Recognition of an IclR family regulator by a helical minibinder

A protein surface that mixes nonpolar side chains with hydroxyl groups and charges poses a double problem: a partner must cover the hydrocarbon without leaving polar groups stripped of water and unpaired. The target here, an IclR family transcriptional regulator from Desulfovibrionaceae, presents such a surface, formed mostly by helices. The binder is a miniprotein of 85 residues.

Target sequence: MSRPERRNQLSRCITLMTALAPHIVSGLSVTELSQKAGLPASVVCRDMEELKAVGWAEKLESGRWSLTTKPISLAVACDLALKTARERQDDFKRNVTAGGFRLMEK

Starting binder sequence: SEFEEYISKMDPDDAKAARKSFEFAEEMADEQGISSSELKDMIMERAKEYKELLGGPDSEDPDLYFLAFVLALFTILAELILRSL

A model of the two together, with the target as the first chain:
């Protein structure tokens, strides 16, 4: 059986957001989004309004849709968090290795 | 391929969305001289790290594969967007 309609909306919104990424300055029209994502225009309109409601998309003065800074800022925060976690893991490995060499030398 | 094997672990609708989203990232990466093979490698490196942090390397949860892929893709897209500005 297929997933709930709301869960499918999540996947559609991911697709729409990535379609917008190369066009952050000019945006895309509903027609362009529909063609790129392979979705009916009515579905695109509904999904984009949902993204706007949570502040992740905006309708430009031209009538085209674009991403706000919020999803971009979130992505930057996630990348920093991953880098920080890796550094802590590397520090642990280095400290364990150094301690092991000191014990062997004695 | 490692990329195709990773995506194959997702539910069908998620996999379709992941493949389509990769195509859009390819468009942006190409403009910056990043090949499709290179982009796949960048995504896989980050996706595996996110998956390990979120649920461990042995998890077979299809939603975890999709979540980690999306996070990896969006961090790369954010970097590419910032470079284009």
């Amino acid at each position: 059986m297929s997933r709930p309609e709301r869960r499918n909306q999540l996947s559609r919104c991911i697709t729409l957001m990535t379609a917008l990424a190369p066009h952050i300055v000019s945006g895309l029209s509903v027609t362009e989004l529909s063609q790129k994502a392979g979705l009916p225009a009515s579905v695109v309109c509904r999904d984009m309004e949902e993204l706007k409601a949570v502040g992740w998309a905006e309708k430009l003065e031209s009538g085209r849709w674009s991403l706000t800074t919020k999803p971009i800022s979130l992505a930057v925060a996630c990348d920093l968090a991953l880098k920080t976690a890796r550094e802590r893991q590397d520090d642990f490995k280095r400290n364990v290795t150094a301690g092991g060499f000191r014990l062997m030398e004695k | 391929s490692e990329f195709e094997e990773y995506i194959s672990k997702m539910d069908p609708d998620d996999a379709k969305a992941a493949r389509k989203s990769f195509e859009f990232a390819e468009e942006m990466a190409d403009e910056q001289g990043i090949s499709s093979s290179e982009l796949k490698d960048m995504i896989m490196e980050r996706a595996k790290e996110y998956k390990e942090l979120l649920g461990g390397p042995d998890s077979e949860d299809p939603d975890l594969y999709f979540l980690a892929f999306v996070l990896a893709l969006f961090t790369i897209l954010a970097e590419l967007i910032l470079r284009s500005l």

All structures and binding outcomes here are computational estimates, and none has been measured. Each candidate makes replacements in the working design, the best binder so far, and is compared with it.

1. F24->Y + T75->N. In binder helix 2, F24 lies against target T18, A19 and K36; in helix 4, T75 meets target A75 and D79. Under these replacements, the interface is predicted to become much weaker. No reliable bound arrangement emerges. Both changes add polarity where burial may be costly, but their effects cannot be separated.

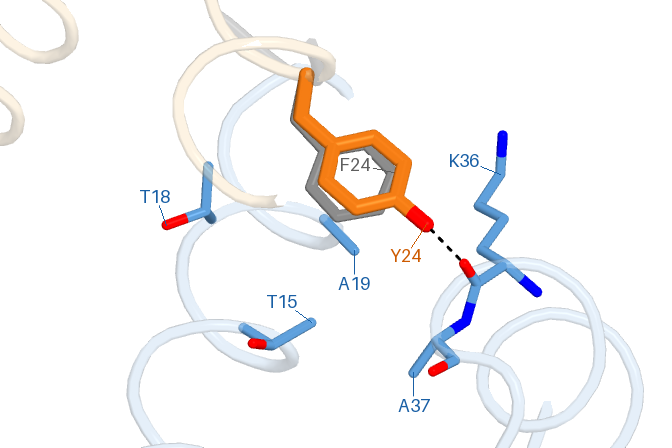
F24->Y beside target T18, A19 and K36, with the old side chain gray, the new one orange and target residues blue. The close-ups each come from a single predicted structure, whose polar contacts are dashed; the text goes by what most predictions agree on, which may be fewer bonds.

2. L67->M. Binder L67, in helix 4, has no persistent contact with the target. Predicted affinity stays about the same, and the replacement is not kept. Methionine finds no steady partner either, which probably explains the indifference. Elsewhere, binder L71 gains contact with target C78, while binder L53 leaves target L82.

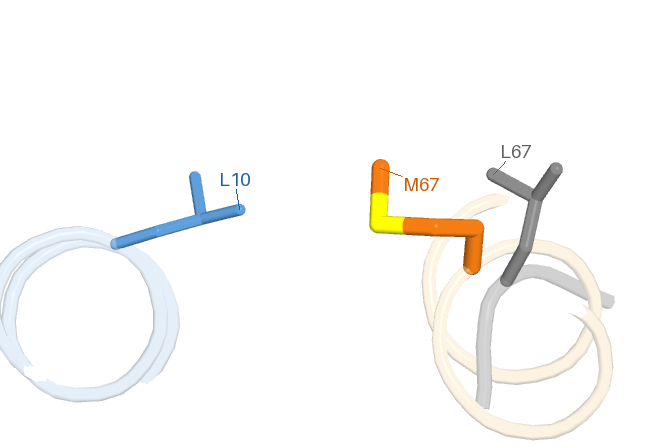
L67->M, shown with target L10.

3. S21->D + F24->Y. Binder S21, in helix 2, hydrogen-bonds to target T18, which binder F24 also covers. The variant shows much poorer predicted binding and cannot be placed with confidence. Aspartate cannot donate a hydrogen bond as serine does and is costly to bury, although the tyrosine may also be responsible.

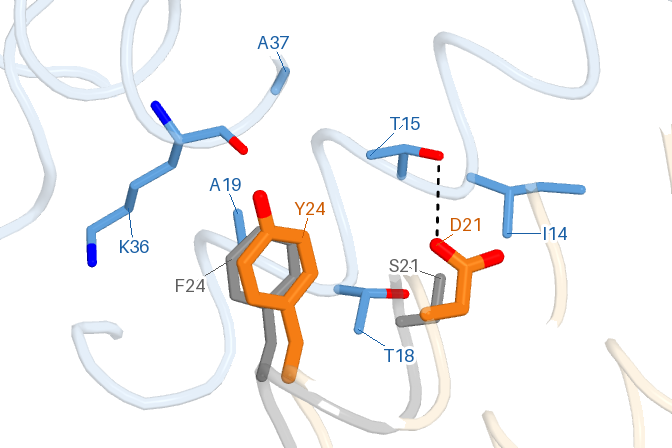
S21->D + F24->Y, shown with target I14, T18, A19 and K36.

4. L53->N. Binder L53, in helix 3, rests against target L82. With asparagine, the modelled interface becomes weaker, and its geometry is uncertain. An amide is presumably a poor substitute for hydrocarbon beside a leucine, and asparagine is also less suited to a helix.

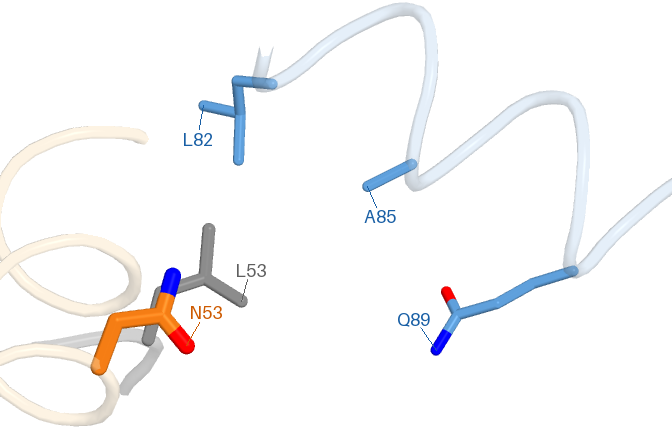
L53->N, shown with target L82, A85 and Q89.

5. D14->A + T75->D. Binder D14, in helix 2, forms salt bridges with target R3 and R7 and a hydrogen bond with S11; binder T75 touches target A75 and D79. Predicted affinity goes down. Alanine only grazes target S11, and the new aspartate sits near the like charge of target D79. Either change could hurt, despite new salt bridges from binder D11 and D63 to target R7 and R3, respectively.

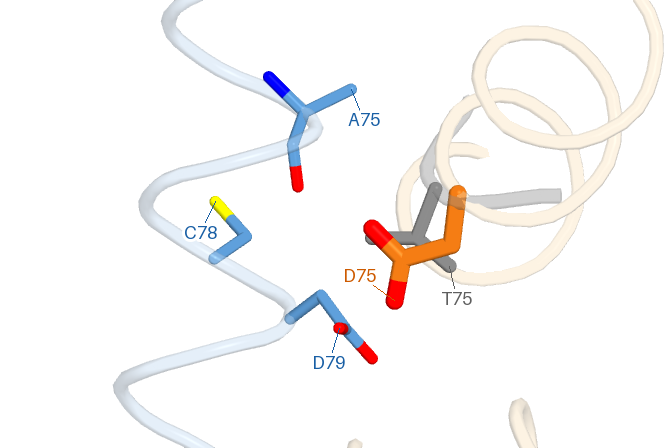
T75->D, shown with target A75, C78 and D79.

6. A17->M + E27->S. In helix 2, binder A17 sits against target S11, while E27 skims target P22, H23 and K36. The variant shows far poorer computed binding, with no dependable placement. Methionine may be too large for the space alanine occupies, but a cost from the serine cannot be excluded.

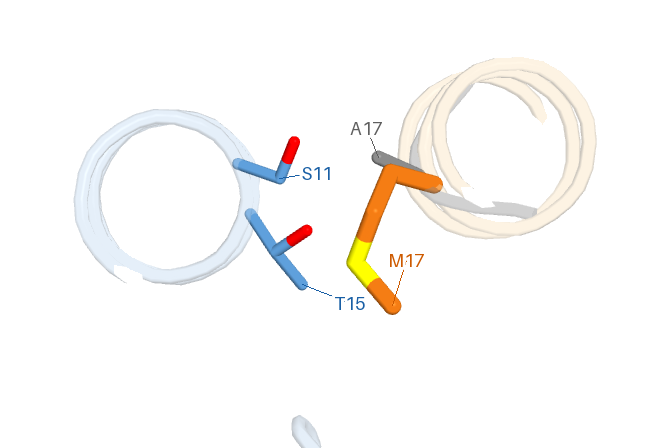
A17->M, shown with target S11 and T15.

7. D13->N. Binder D13, in helix 2, forms a salt bridge with target R3. Under this replacement, the interface is expected to become neither stronger nor weaker, so the starting sequence remains the working design. Asparagine hydrogen-bonds to target N8, and binder E27 settles against target P22. These gains plausibly offset the lost ion pair.

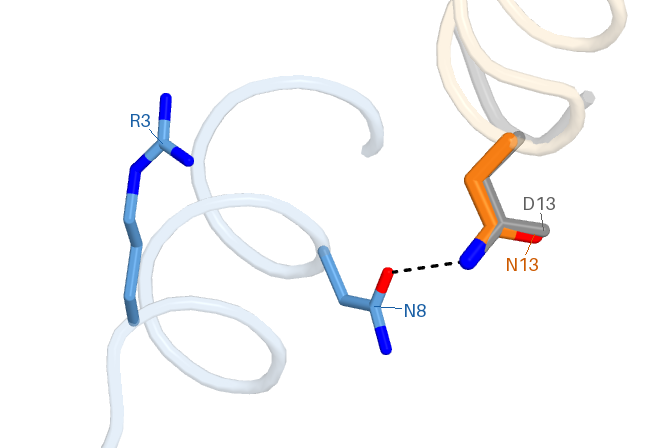
D13->N, shown with target R3 and N8.

8. F24->M. The binder ring that covers target T18, A19 and K36 is now replaced alone. Predicted affinity falls sharply, and the complex has no well-defined arrangement. Since methionine is also nonpolar, the size and flat shape of phenylalanine appear to matter.

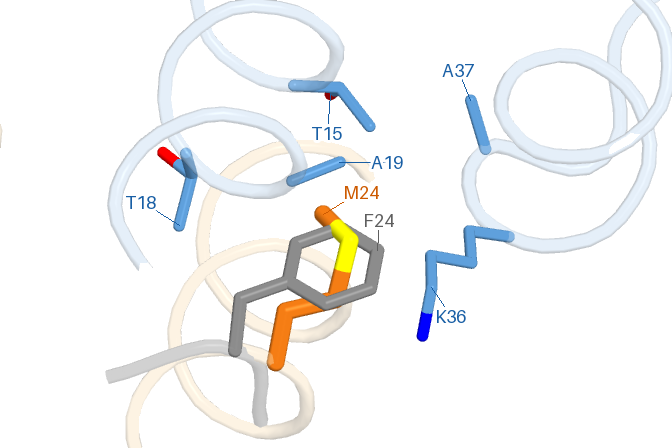
F24->M, shown with target T18, A19 and K36.

9. A25->T + M28->L. In helix 2, binder A25 has no lasting target contact, and M28 touches target P22. The variant shows better predicted binding and becomes the working design. Leucine keeps the proline contact, while threonine finds no steady partner. Binder D11 gains a salt bridge to target R3 and binder F66 reaches target I14, though binder T75 leaves target A75. A small reseating of the binder may explain the gain, which cannot be assigned to either replacement alone.

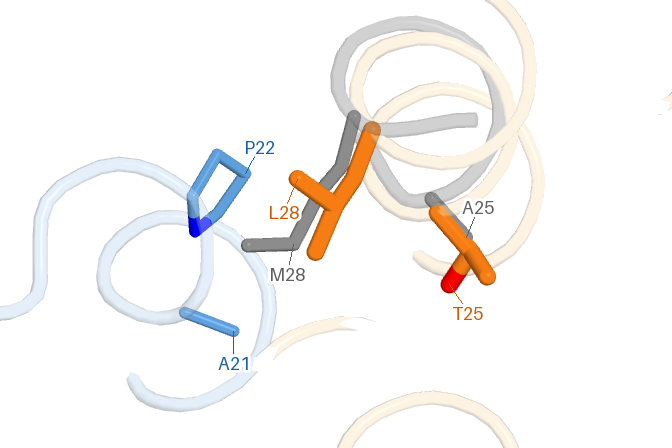
A25->T + M28->L, shown with target A21 and P22.

10. D11->N + L28->R. Binder D11, in a loop, pairs with target R3, and binder L28 lies against target P22. The interface is predicted to become much weaker, and no trustworthy model of the complex results. Removing an acid near arginine and placing a charge against proline are both plausible costs.

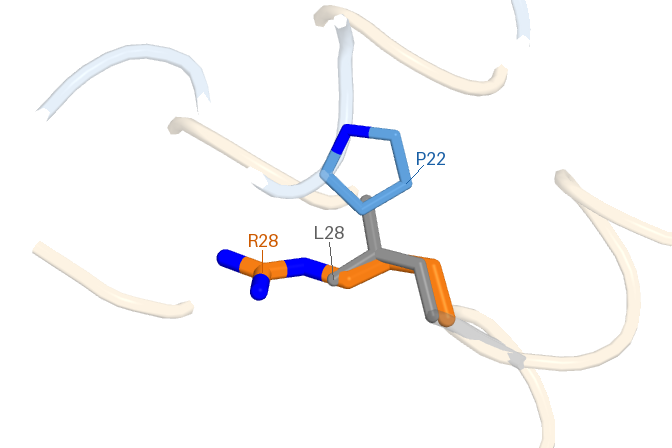
L28->R, shown with target P22.

11. D13->E. In the working design, binder D13 now only brushes target N8. Predicted affinity goes up greatly, and the replacement is carried forward. Glutamate lies against N8, while binder D11 loses its packing with target R3 but keeps the salt bridge. The extra methylene probably supplies reach, although so modest a contact change hardly explains the size of the gain.

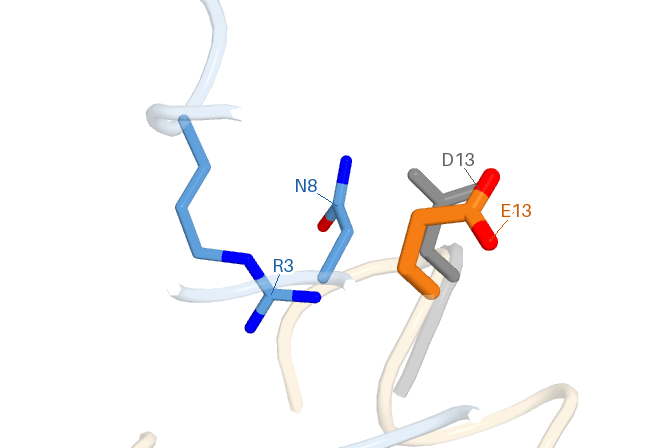
D13->E, shown with target R3 and N8.

12. F66->Y. Binder F66, in helix 4, touches target I14. The variant shows much poorer modelled binding. Tyrosine still meets I14, but binder E13 loses target N8, and target S11 loses both its hydrogen bond with binder D14 and its contact with binder A17. Accommodating the hydroxyl may displace the start of helix 2.

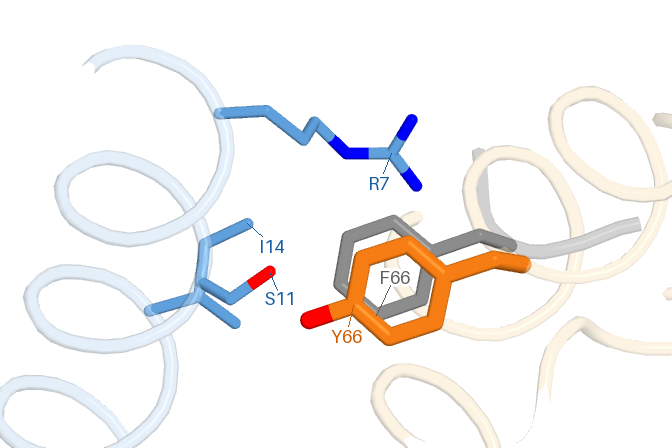
F66->Y, shown with target R7, S11 and I14.

13. D14->N + L71->I. Binder D14 engages target R3, R7 and S11, while L71, in helix 4, lightly contacts target C78. Under this pair, the computed interface becomes far weaker. Asparagine retains the S11 hydrogen bond but neither salt bridge, and isoleucine rests against C78. Binder D11 picks up target R7, while binder K20 loses target T15. The missing charge is a likely cause, consistent with candidate 5, though neither candidate isolates it.

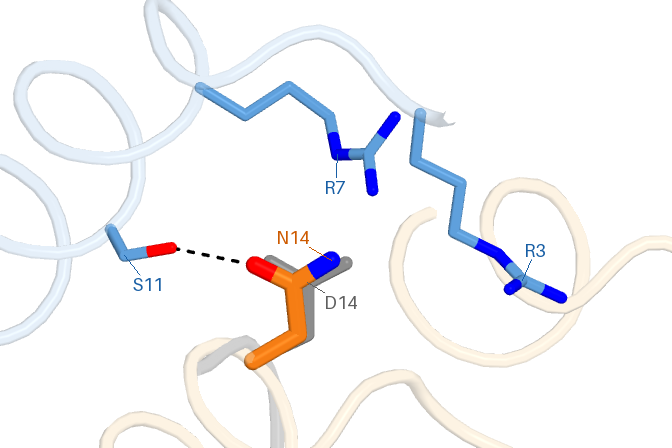
D14->N, shown with target R3, R7 and S11.

14. F24->Q + V70->I. Binder F24 covers target T18, A19 and K36, and V70, in helix 4, meets target I14. Predicted affinity drops steeply, leaving the binder's position unresolved. Loss of the ring could suffice, as in candidate 8; the effect of the larger isoleucine is unknown.

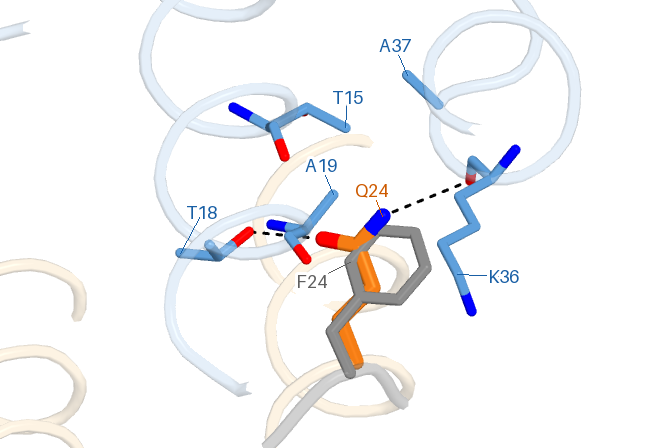
F24->Q, shown with target T18, A19 and K36.

15. R46->K + E49->A. In helix 3, binder R46 makes only glancing contact with target D79 and R86; binder E49 touches target L82 and pairs with R86. The variant shows better predicted binding and becomes the working design. Lysine forms a salt bridge with D79, and alanine keeps the L82 contact while giving up the ion pair. Binder E79 no longer lies close to target D79, though binder E13 loses its packing with target N8. A better charge arrangement around D79 may underlie the joint gain.

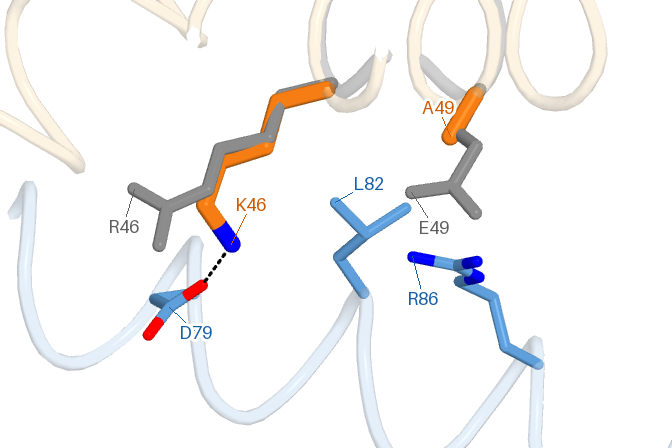
R46->K + E49->A, shown with target D79, L82 and R86.

16. L71->D. Binder L71 just reaches target C78. With aspartate, the interface is expected to become much weaker, and no convincing bound arrangement is found. So slight a contact does not explain the loss; a charge here may be costly to bury or may disturb the binder's own packing.

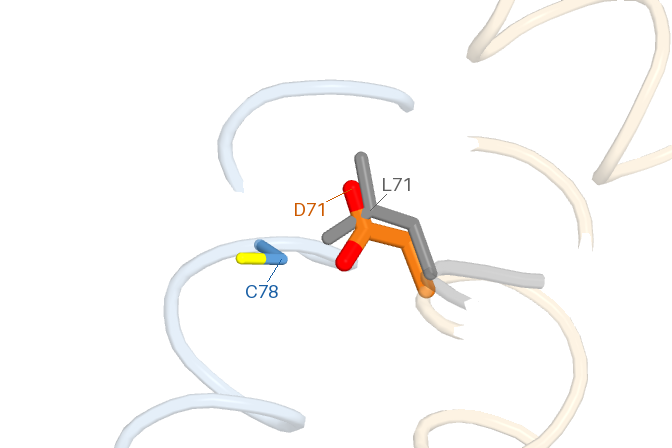
L71->D, shown with target C78.

17. F24->L + T75->I. Binder F24 lies on target T18, A19 and K36, and binder T75 on target D79. Predicted affinity goes down sharply. Leucine keeps the ring's partners, and isoleucine adds target A75. New contacts form with target N8, S11 and T15, but binder D11 loses its salt bridge to target R3, Y50 its hydrogen bond to target C78, and I81 its contact with target I72. Either replacement might shift the binder unfavorably.

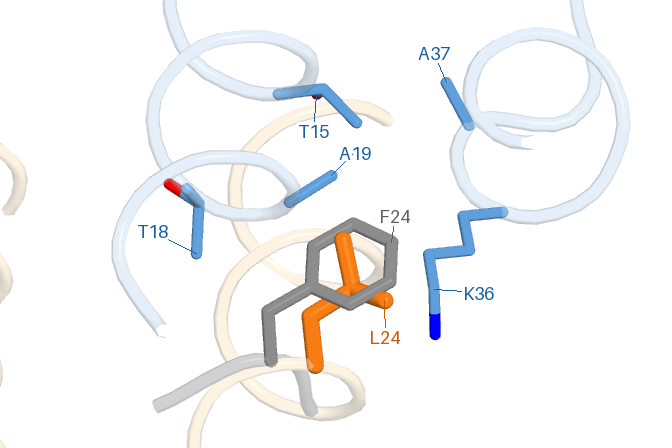
F24->L, shown with target T18, A19 and K36.

18. T75->I. Binder T75, against target D79, is now replaced alone. The variant shows far poorer computed binding. Isoleucine touches target A75 and C78 as well as D79, but binder E79 again approaches the like charge of D79. That repulsion, or covering a carboxylate with hydrocarbon, may outweigh the added packing.

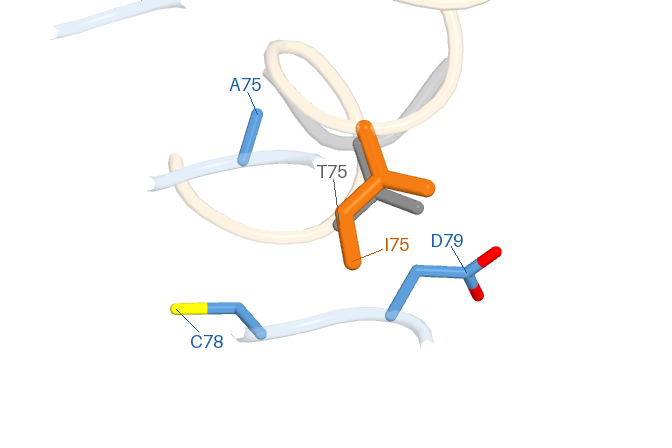
T75->I, shown with target A75, C78 and D79.

The best design is candidate 15, which carries D13->E + A25->T + M28->L + R46->K + E49->A. It is predicted to bind far better than the starting design, and its interface is modelled with confidence.

Final binder sequence: SEFEEYISKMDPEDAKAARKSFEFTEELADEQGISSSELKDMIMEKAKAYKELLGGPDSEDPDLYFLAFVLALFTILAELILRSL

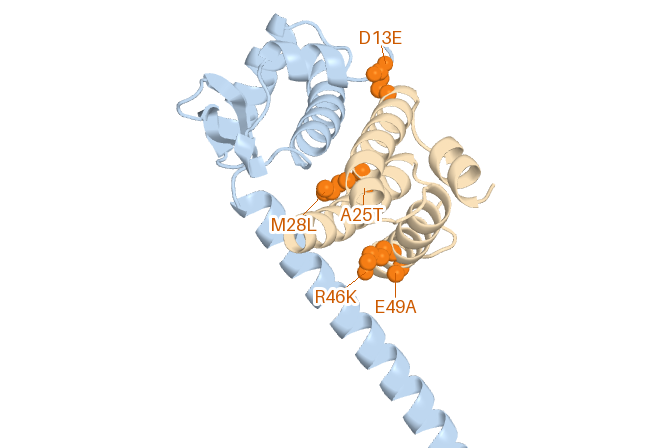
The final complex, with the target pale blue, the binder pale orange and the side chains that differ from the start as orange spheres.

The predictions favor a nonpolar center with closely fitted side chains. Binder V70, F74, L77 and I81 cover target I14, M17, T18, A21 and I72, while binder S21 hydrogen-bonds to target T18. Phenylalanine is preferred at binder positions 24 and 66, and leucine at 53 and 71. Leucine at 28, with threonine at 25, suits the edge by target P22, and a small residue at 17 appears to suit target S11, though both inferences rest on paired replacements.

Around this center, the predictions favor complementary charges: acids at binder positions 11, 14 and 63 for target R3 and R7, glutamate at 45 for target R86, and lysine at 46, introduced with alanine at 49, for target D79. They also favor glutamate at binder position 13 and threonine at 75, and retain the hydrogen bond from binder Y50 to the backbone of target C78. They argue against neutralizing binder D14, exchanging the F24 ring, adding polarity at positions 53, 66 or 71, and bringing an acid or a bulkier nonpolar group up to target D79.